# Side-chain replacements in a minibinder for a Bacteroidota HTH protein

The target is an HTH cro/C1-type domain-containing protein from Bacteroidota.

Target sequence: MEEDENEELVKLGKRIRQLRKFRKLTQLDLEVISGIDNSDISRIEHGKNIAIKSLFKLASALGVKSKDFFDYDGDLPLD

Starting binder: SEEEEEELRRRIRRTIERYKRRIAKKKKEGLVSQYALDQLEDLEEWAKNGVRGLSPEQVQRALDKLFQ

Backbone model:
Amino acid sequence: MEEDENEELVKLGKRIRQLRKFRKLTQLDLEVISGIDNSDISRIEHGKNIAIKSLFKLASALGVKSKDFFDYDGDLPLD
Amino acid sequence: SEEEEEELRRRIRRTIERYKRRIAKKKKEGLVSQYALDQLEDLEEWAKNGVRGLSPEQVQRALDKLFQ
């Protein structure tokens, strides 16, 4: 039951990971840019909880809008 | 300098080999974390593509953190 709620976080984490890899950034690179510890980035990408402010920091660091993280089947950024 | 960059790549490659041995040991014990696997993937990207704009000090701190 709680595992079903985590399914959305898994989708979100996979999208964040996809966009990070598209930018050719390691989790350590993303830590430097975003200020989020790379262990937290790893947990987030694998479906663990994320604070909303961290989502905004990741969006800024990856050069995307926060809504792009919720477009799980969306295209990759053109720029 | 180019000598510093080459020394850094060699250090990264040695760290990869040490970390692979640690992961193999922990895998036999059922203790491998997703974090450890993510970091190995990132190290291999650094060895392949370079560290791009990070200072040697930043890279060394990241390498040391892997074993803490």

All structures and binding effects described here are computed predictions, and none has been measured.

## 1. D38S/Q39Y

In the binder's second helix, D38 forms a salt bridge with target R17 and hydrogen bonds with Q27, S42 and H46, while Q39 hydrogen-bonds to Q27 and N38. Is D38S/Q39Y predicted to attach better?

No, far less well, and no reliable bound structure emerges. Serine lacks aspartate's charge and tyrosine is much bulkier than glutamine, so either could upset this polar network.

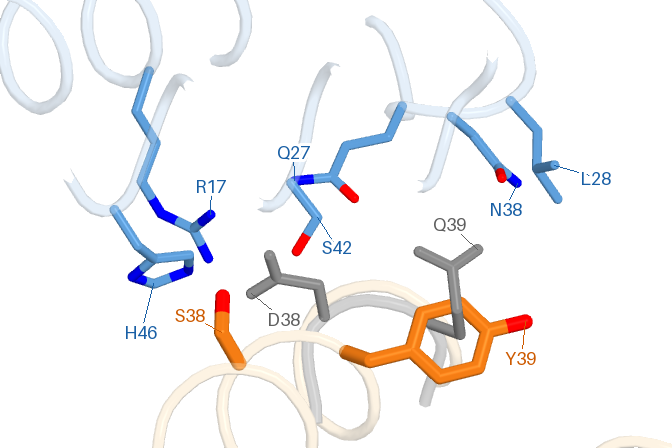
D38S/Q39Y overlaid on the starting pose near target R17, Q27 and N38, with old side chains gray, new ones orange and target residues blue. In every panel, a dashed line is a polar contact in that particular model; a bond that most other predictions lack is treated as absent in the text.

## 2. L31K/D42S

Binder L31, in a loop, has no lasting target contact. D42, in helix 2, pairs with target R20, rests against T26 and hydrogen-bonds to the Q27 backbone. Would L31K/D42S be preferred over the starting binder?

Yes, it is predicted to bind far better and becomes the working design. Binder S42 gives up the salt bridge, keeps the backbone bond and touches both T26 and L28, while K31 makes no steady contact. A small, neutral side chain may sit more easily beside the target's leucine, though neither replacement is tested alone.

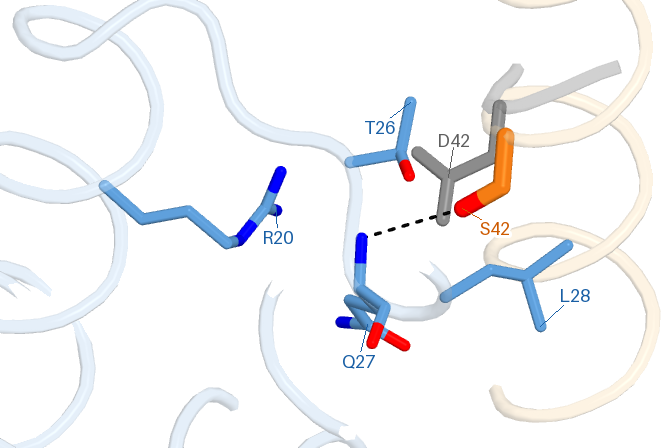
D42S with target R20, T26, Q27 and L28.

## 3. Y35E

Binder Y35, in helix 2, lies against target N38 and S39 and hydrogen-bonds to N38. Will Y35E let the binder engage more strongly?

No, about as strongly in the prediction, so it is not adopted. E35 meets target S39, S42 and R43, forming a salt bridge with the arginine, and binder Q39 shifts its hydrogen bond from Q27 to N38. The gains plausibly offset the lost ring contacts.

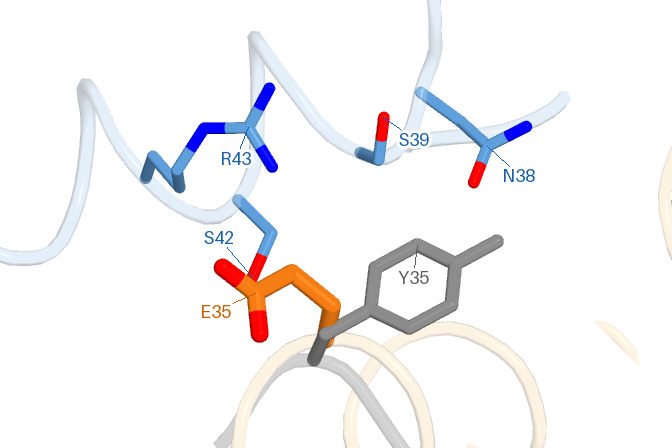
Y35E with target N38, S39, S42 and R43.

## 4. Q34K/Y35H/L54E

Binder Q34, in helix 2, touches target H46, Y35 meets N38 and S39, and the loop residue L54 rests on V32. Does Q34K/Y35H/L54E leave binding intact?

No, predicted binding is severely impaired, with no dependable pose. Lysine may be repelled by the target's nearby arginines, and glutamate is a poor partner for a nonpolar valine, but the effects cannot be separated.

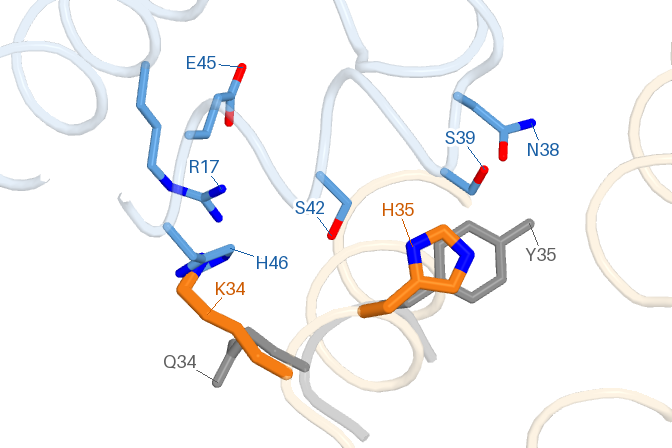
Q34K and Y35H overlaid on the working design's pose near target N38, S39 and H46.

## 5. D38L/Q39V/L54W

Binder D38 bonds with target R17, Q27, S42 and H46, Q39 meets Q27 and N38, and L54 touches V32. How does D38L/Q39V/L54W affect the thermodynamic favourability of binding?

It goes down sharply in the calculation, and the binder finds no convincing placement. Leucine and valine cannot make side-chain hydrogen bonds, and tryptophan needs more room than leucine. Any of these could be responsible.

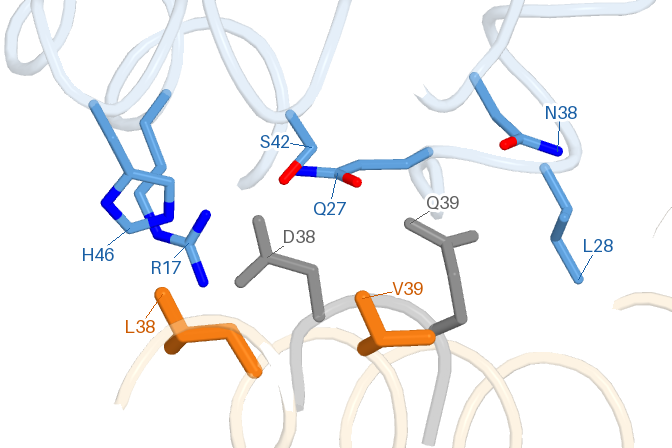
D38L and Q39V overlaid on the working design's pose near target R17, Q27 and N38.

## 6. Y19M

Binder Y19 sits in helix 1 without a steady target contact. Does Y19M leave binding unchanged?

No, predicted binding goes up, and Y19M joins the working design. Methionine makes no lasting contact either, so the interface does not explain the gain. Its flexible chain might fit better among the binder's own helices.

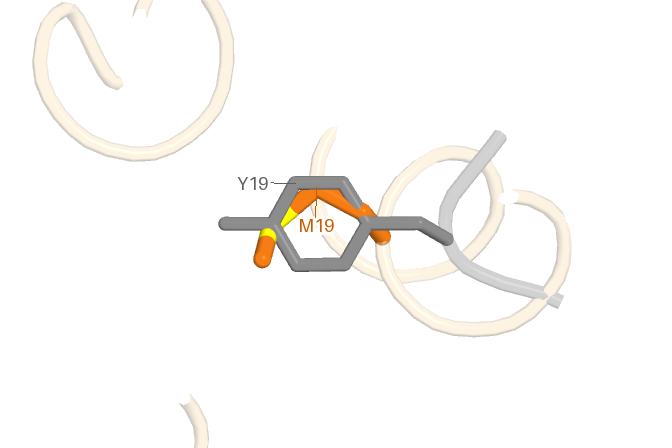
Y19M, with no target residue close enough to be drawn.

## 7. L54W

The binder's L54 reaches from its loop to target V32. Does the binder attach better after L54W alone?

No, it is expected to attach far less well, and its position on the target becomes uncertain. Tryptophan is hydrophobic too, so its large, rigid ring is the likely problem. This replacement could by itself account for the result of variant 5.

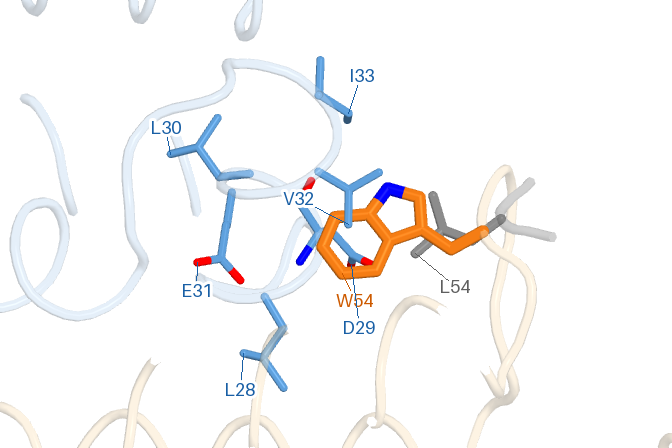
L54W overlaid on the working design's pose near target L28, E31 and V32.

## 8. D38E/Q39M/L66H

Binder D38 and Q39 both hydrogen-bond to target Q27, D38 also pairs with R17, and L66 in helix 3 leans on L28. Would D38E/Q39M/L66H be preferred over the working design?

No, the working design is predicted to bind far better, and the variant has no trustworthy pose. Glutamate keeps the charge but moves it outward, methionine drops the amide, and histidine brings polarity to a leucine contact. The main cause is unresolved.

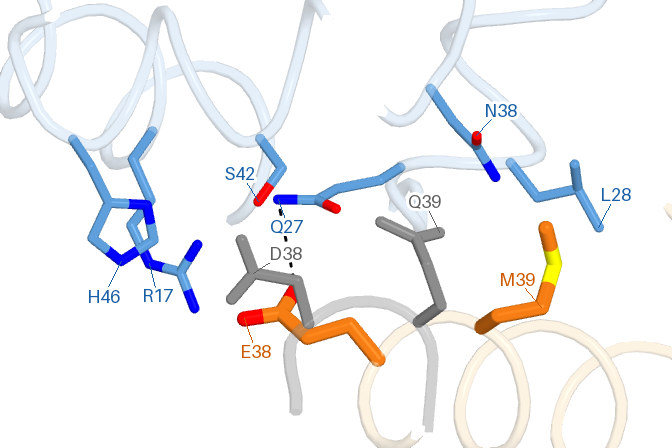
D38E and Q39M with target R17, Q27, N38, S42 and H46.

## 9. Q39F/E45M/K65S

Binder Q39 meets target Q27 and N38, E45 in helix 2 touches T26, and K65 in helix 3 forms salt bridges with E31 and D37. Will Q39F/E45M/K65S strengthen engagement?

No, modelled engagement is much weaker, without a credible complex. Phenylalanine cannot reproduce glutamine's hydrogen bonding, and serine has neither the length nor the charge to pair with the target's acids. Both are plausible costs, and E45M's share is unknown.

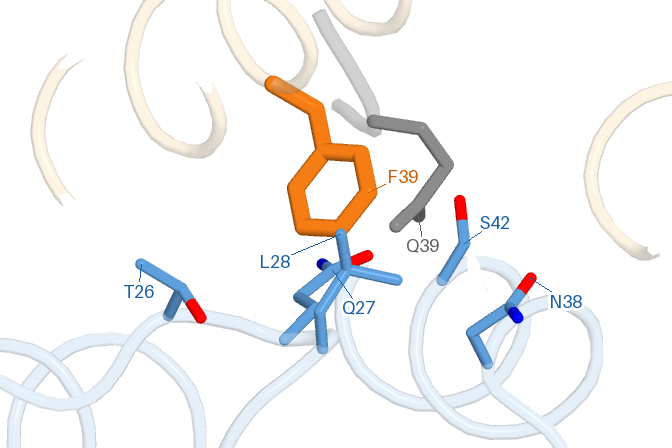
Q39F overlaid on the working design's pose near target Q27, N38 and S42.

## 10. L43S/R52E

Binder L43, in helix 2, sits against target L28, and the loop residue R52 hydrogen-bonds to the K24 backbone. Does binding survive L43S/R52E intact?

No, computed binding suffers badly, and no clear docking arrangement remains. Serine probably leaves L28 less covered, while glutamate cannot donate a hydrogen bond as arginine does.

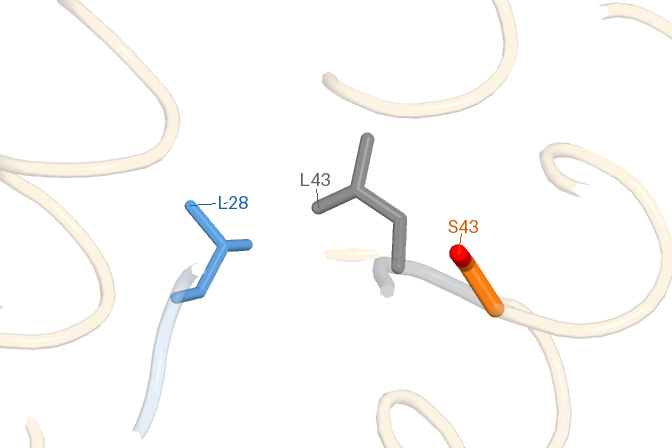
L43S overlaid on the working design's pose beside target L28.

## 11. I16V

Binder I16, in helix 1, has no persistent contact with the target. What does I16V do to the favourability of binding?

It is essentially unaffected in the prediction, and the working design stays as it is. Valine also makes no steady contact, and the binder seems to tolerate a slightly smaller branched side chain here.

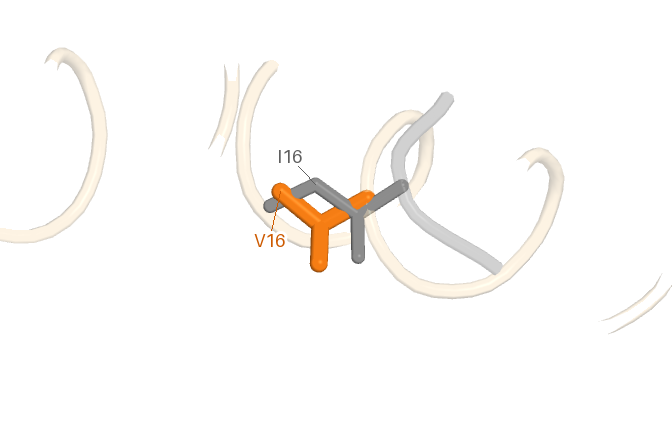
I16V, with no target residue near enough to show.

## 12. E5K/Q34G/Y35E

Binder E5, in helix 1, makes no steady target contact, Q34 touches target H46, and Y35 meets N38 and S39. Is binding unchanged by E5K/Q34G/Y35E?

No, predicted binding falls steeply, with no well-defined pose. Y35E was tolerated alone earlier, which points toward the other replacements or the combination. Glycine removes the side chain facing H46 and may loosen the helix, though the charge reversal at position 5 could also matter.

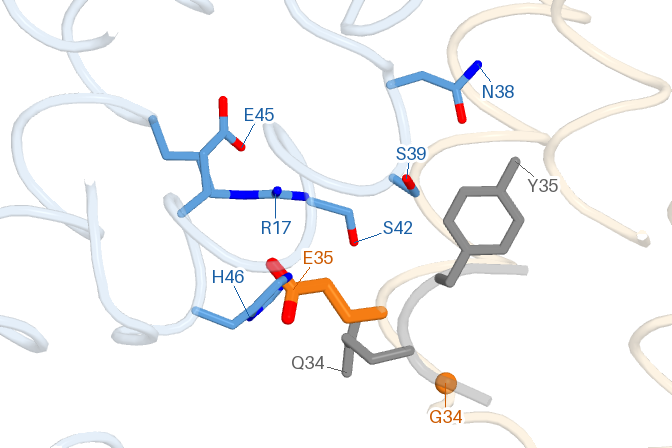
Q34G and Y35E overlaid on the working design's pose near target N38, S39 and H46.

## 13. L43Q/R52L/K65R

Binder L43 contacts target L28, R52 bonds to the K24 backbone, and K65 pairs with E31 and D37. Does L43Q/R52L/K65R make the binder attach better?

No, predicted attachment is far poorer, and the binder cannot be placed reliably. As in variant 10, position 43 turns polar and position 52 loses its hydrogen-bond donor, which suggests a shared cause. K65R keeps the charge, but its own effect is unknown.

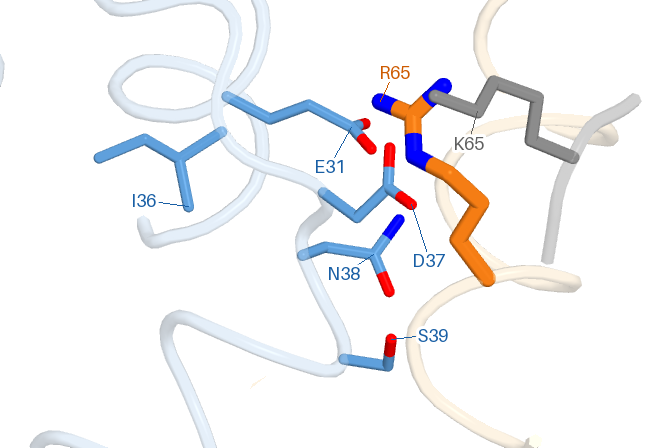
K65R overlaid on the working design's pose near target E31 and D37.

## 14. E45S

The binder's E45 rests against target T26. Would E45S be preferred over the working design?

No, neither is predicted to bind better, so E45 stays. Serine only grazes T26, and binder W46 loses its hydrogen bond to that threonine. These contacts appear to contribute little.

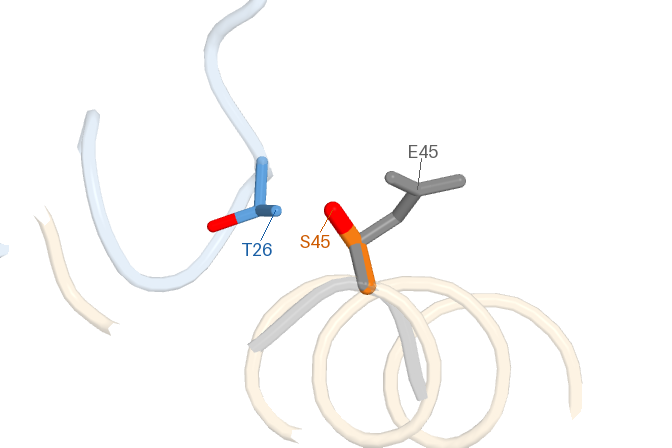
E45S beside target T26.

## 15. Q39M/S42P/E45S

Binder Q39 meets target Q27 and N38, S42 touches T26 and L28 and bonds to the Q27 backbone, and E45 touches T26. Will Q39M/S42P/E45S engage more strongly?

No, much less strongly by prediction, with no settled pose. Since E45S is tolerated alone, the other replacements are likelier causes. Proline can kink a helix, and both it and methionine remove hydrogen-bonding groups facing Q27.

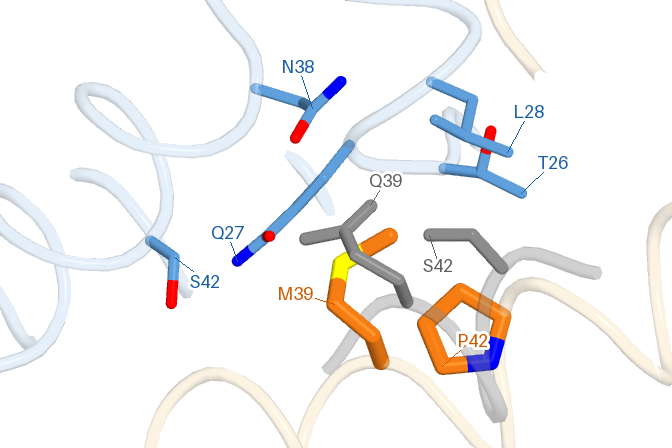
Q39M and S42P overlaid on the working design's pose near target T26, Q27 and L28.

## 16. I16V/Q34Y/Y35E

Binder I16 has no steady target contact, Q34 touches target H46, and Y35 meets N38 and S39. Does I16V/Q34Y/Y35E leave binding intact?

Yes, and it improves predicted binding, so all three are kept. Y34 lies against target R43 as well as H46, E35 meets S39, S42 and R43, and V16 makes no lasting contact. Binder D38 loses its bond to H46, and Q39 moves its bond from Q27 to N38. I16V and Y35E each changed little alone, so the ring's contact with arginine and histidine is a plausible source of the gain, although Q34Y is never isolated.

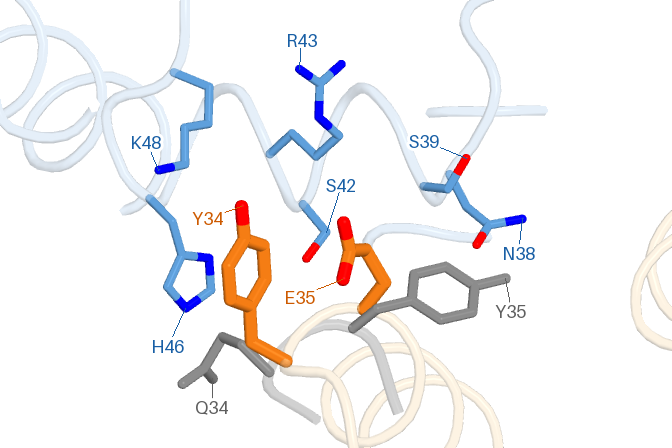
Q34Y and Y35E with target S39, S42, R43 and H46.

## What does this target want from a binder?

The best design is variant 16, which carries I16V/Y19M/L31K/Q34Y/Y35E/D42S and is predicted to bind far better than the start.

Final binder: SEEEEEELRRRIRRTVERMKRRIAKKKKEGKVSYEALDQLESLEEWAKNGVRGLSPEQVQRALDKLFQ

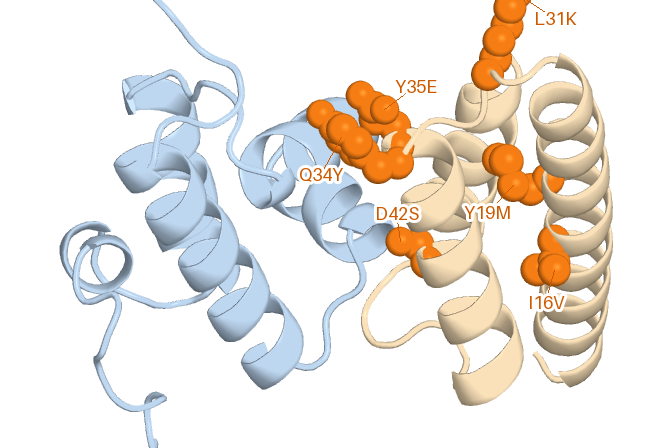
The final complex, with the target pale blue, the binder pale orange and side chains that differ from the start as orange spheres.

The predictions favor a polar face on binder helix 2, with D38 bonding to target Q27 and S42, Q39 to N38, and E41 pairing with K21. They also favor a small hydrogen-bonding residue such as serine at binder position 42, and Y34 with E35 near target R43.

Beside this, the modelled interface is hydrophobic: binder L43, W46 and L66 cover target L28, and L54 meets V32. Binder K65 supplies a positive charge for target E31 and D37, and R52 a donor for the K24 backbone. Positions 16, 35 and 45 allow some variation, and methionine is favored over tyrosine at 19.

The clearest thing to avoid is tryptophan at position 54. The predictions also disfavor variants that replace D38, Q39 or K65, make the leucine contacts polar, remove R52, or put glycine or proline in helix 2, although those warnings all rest on combined replacements.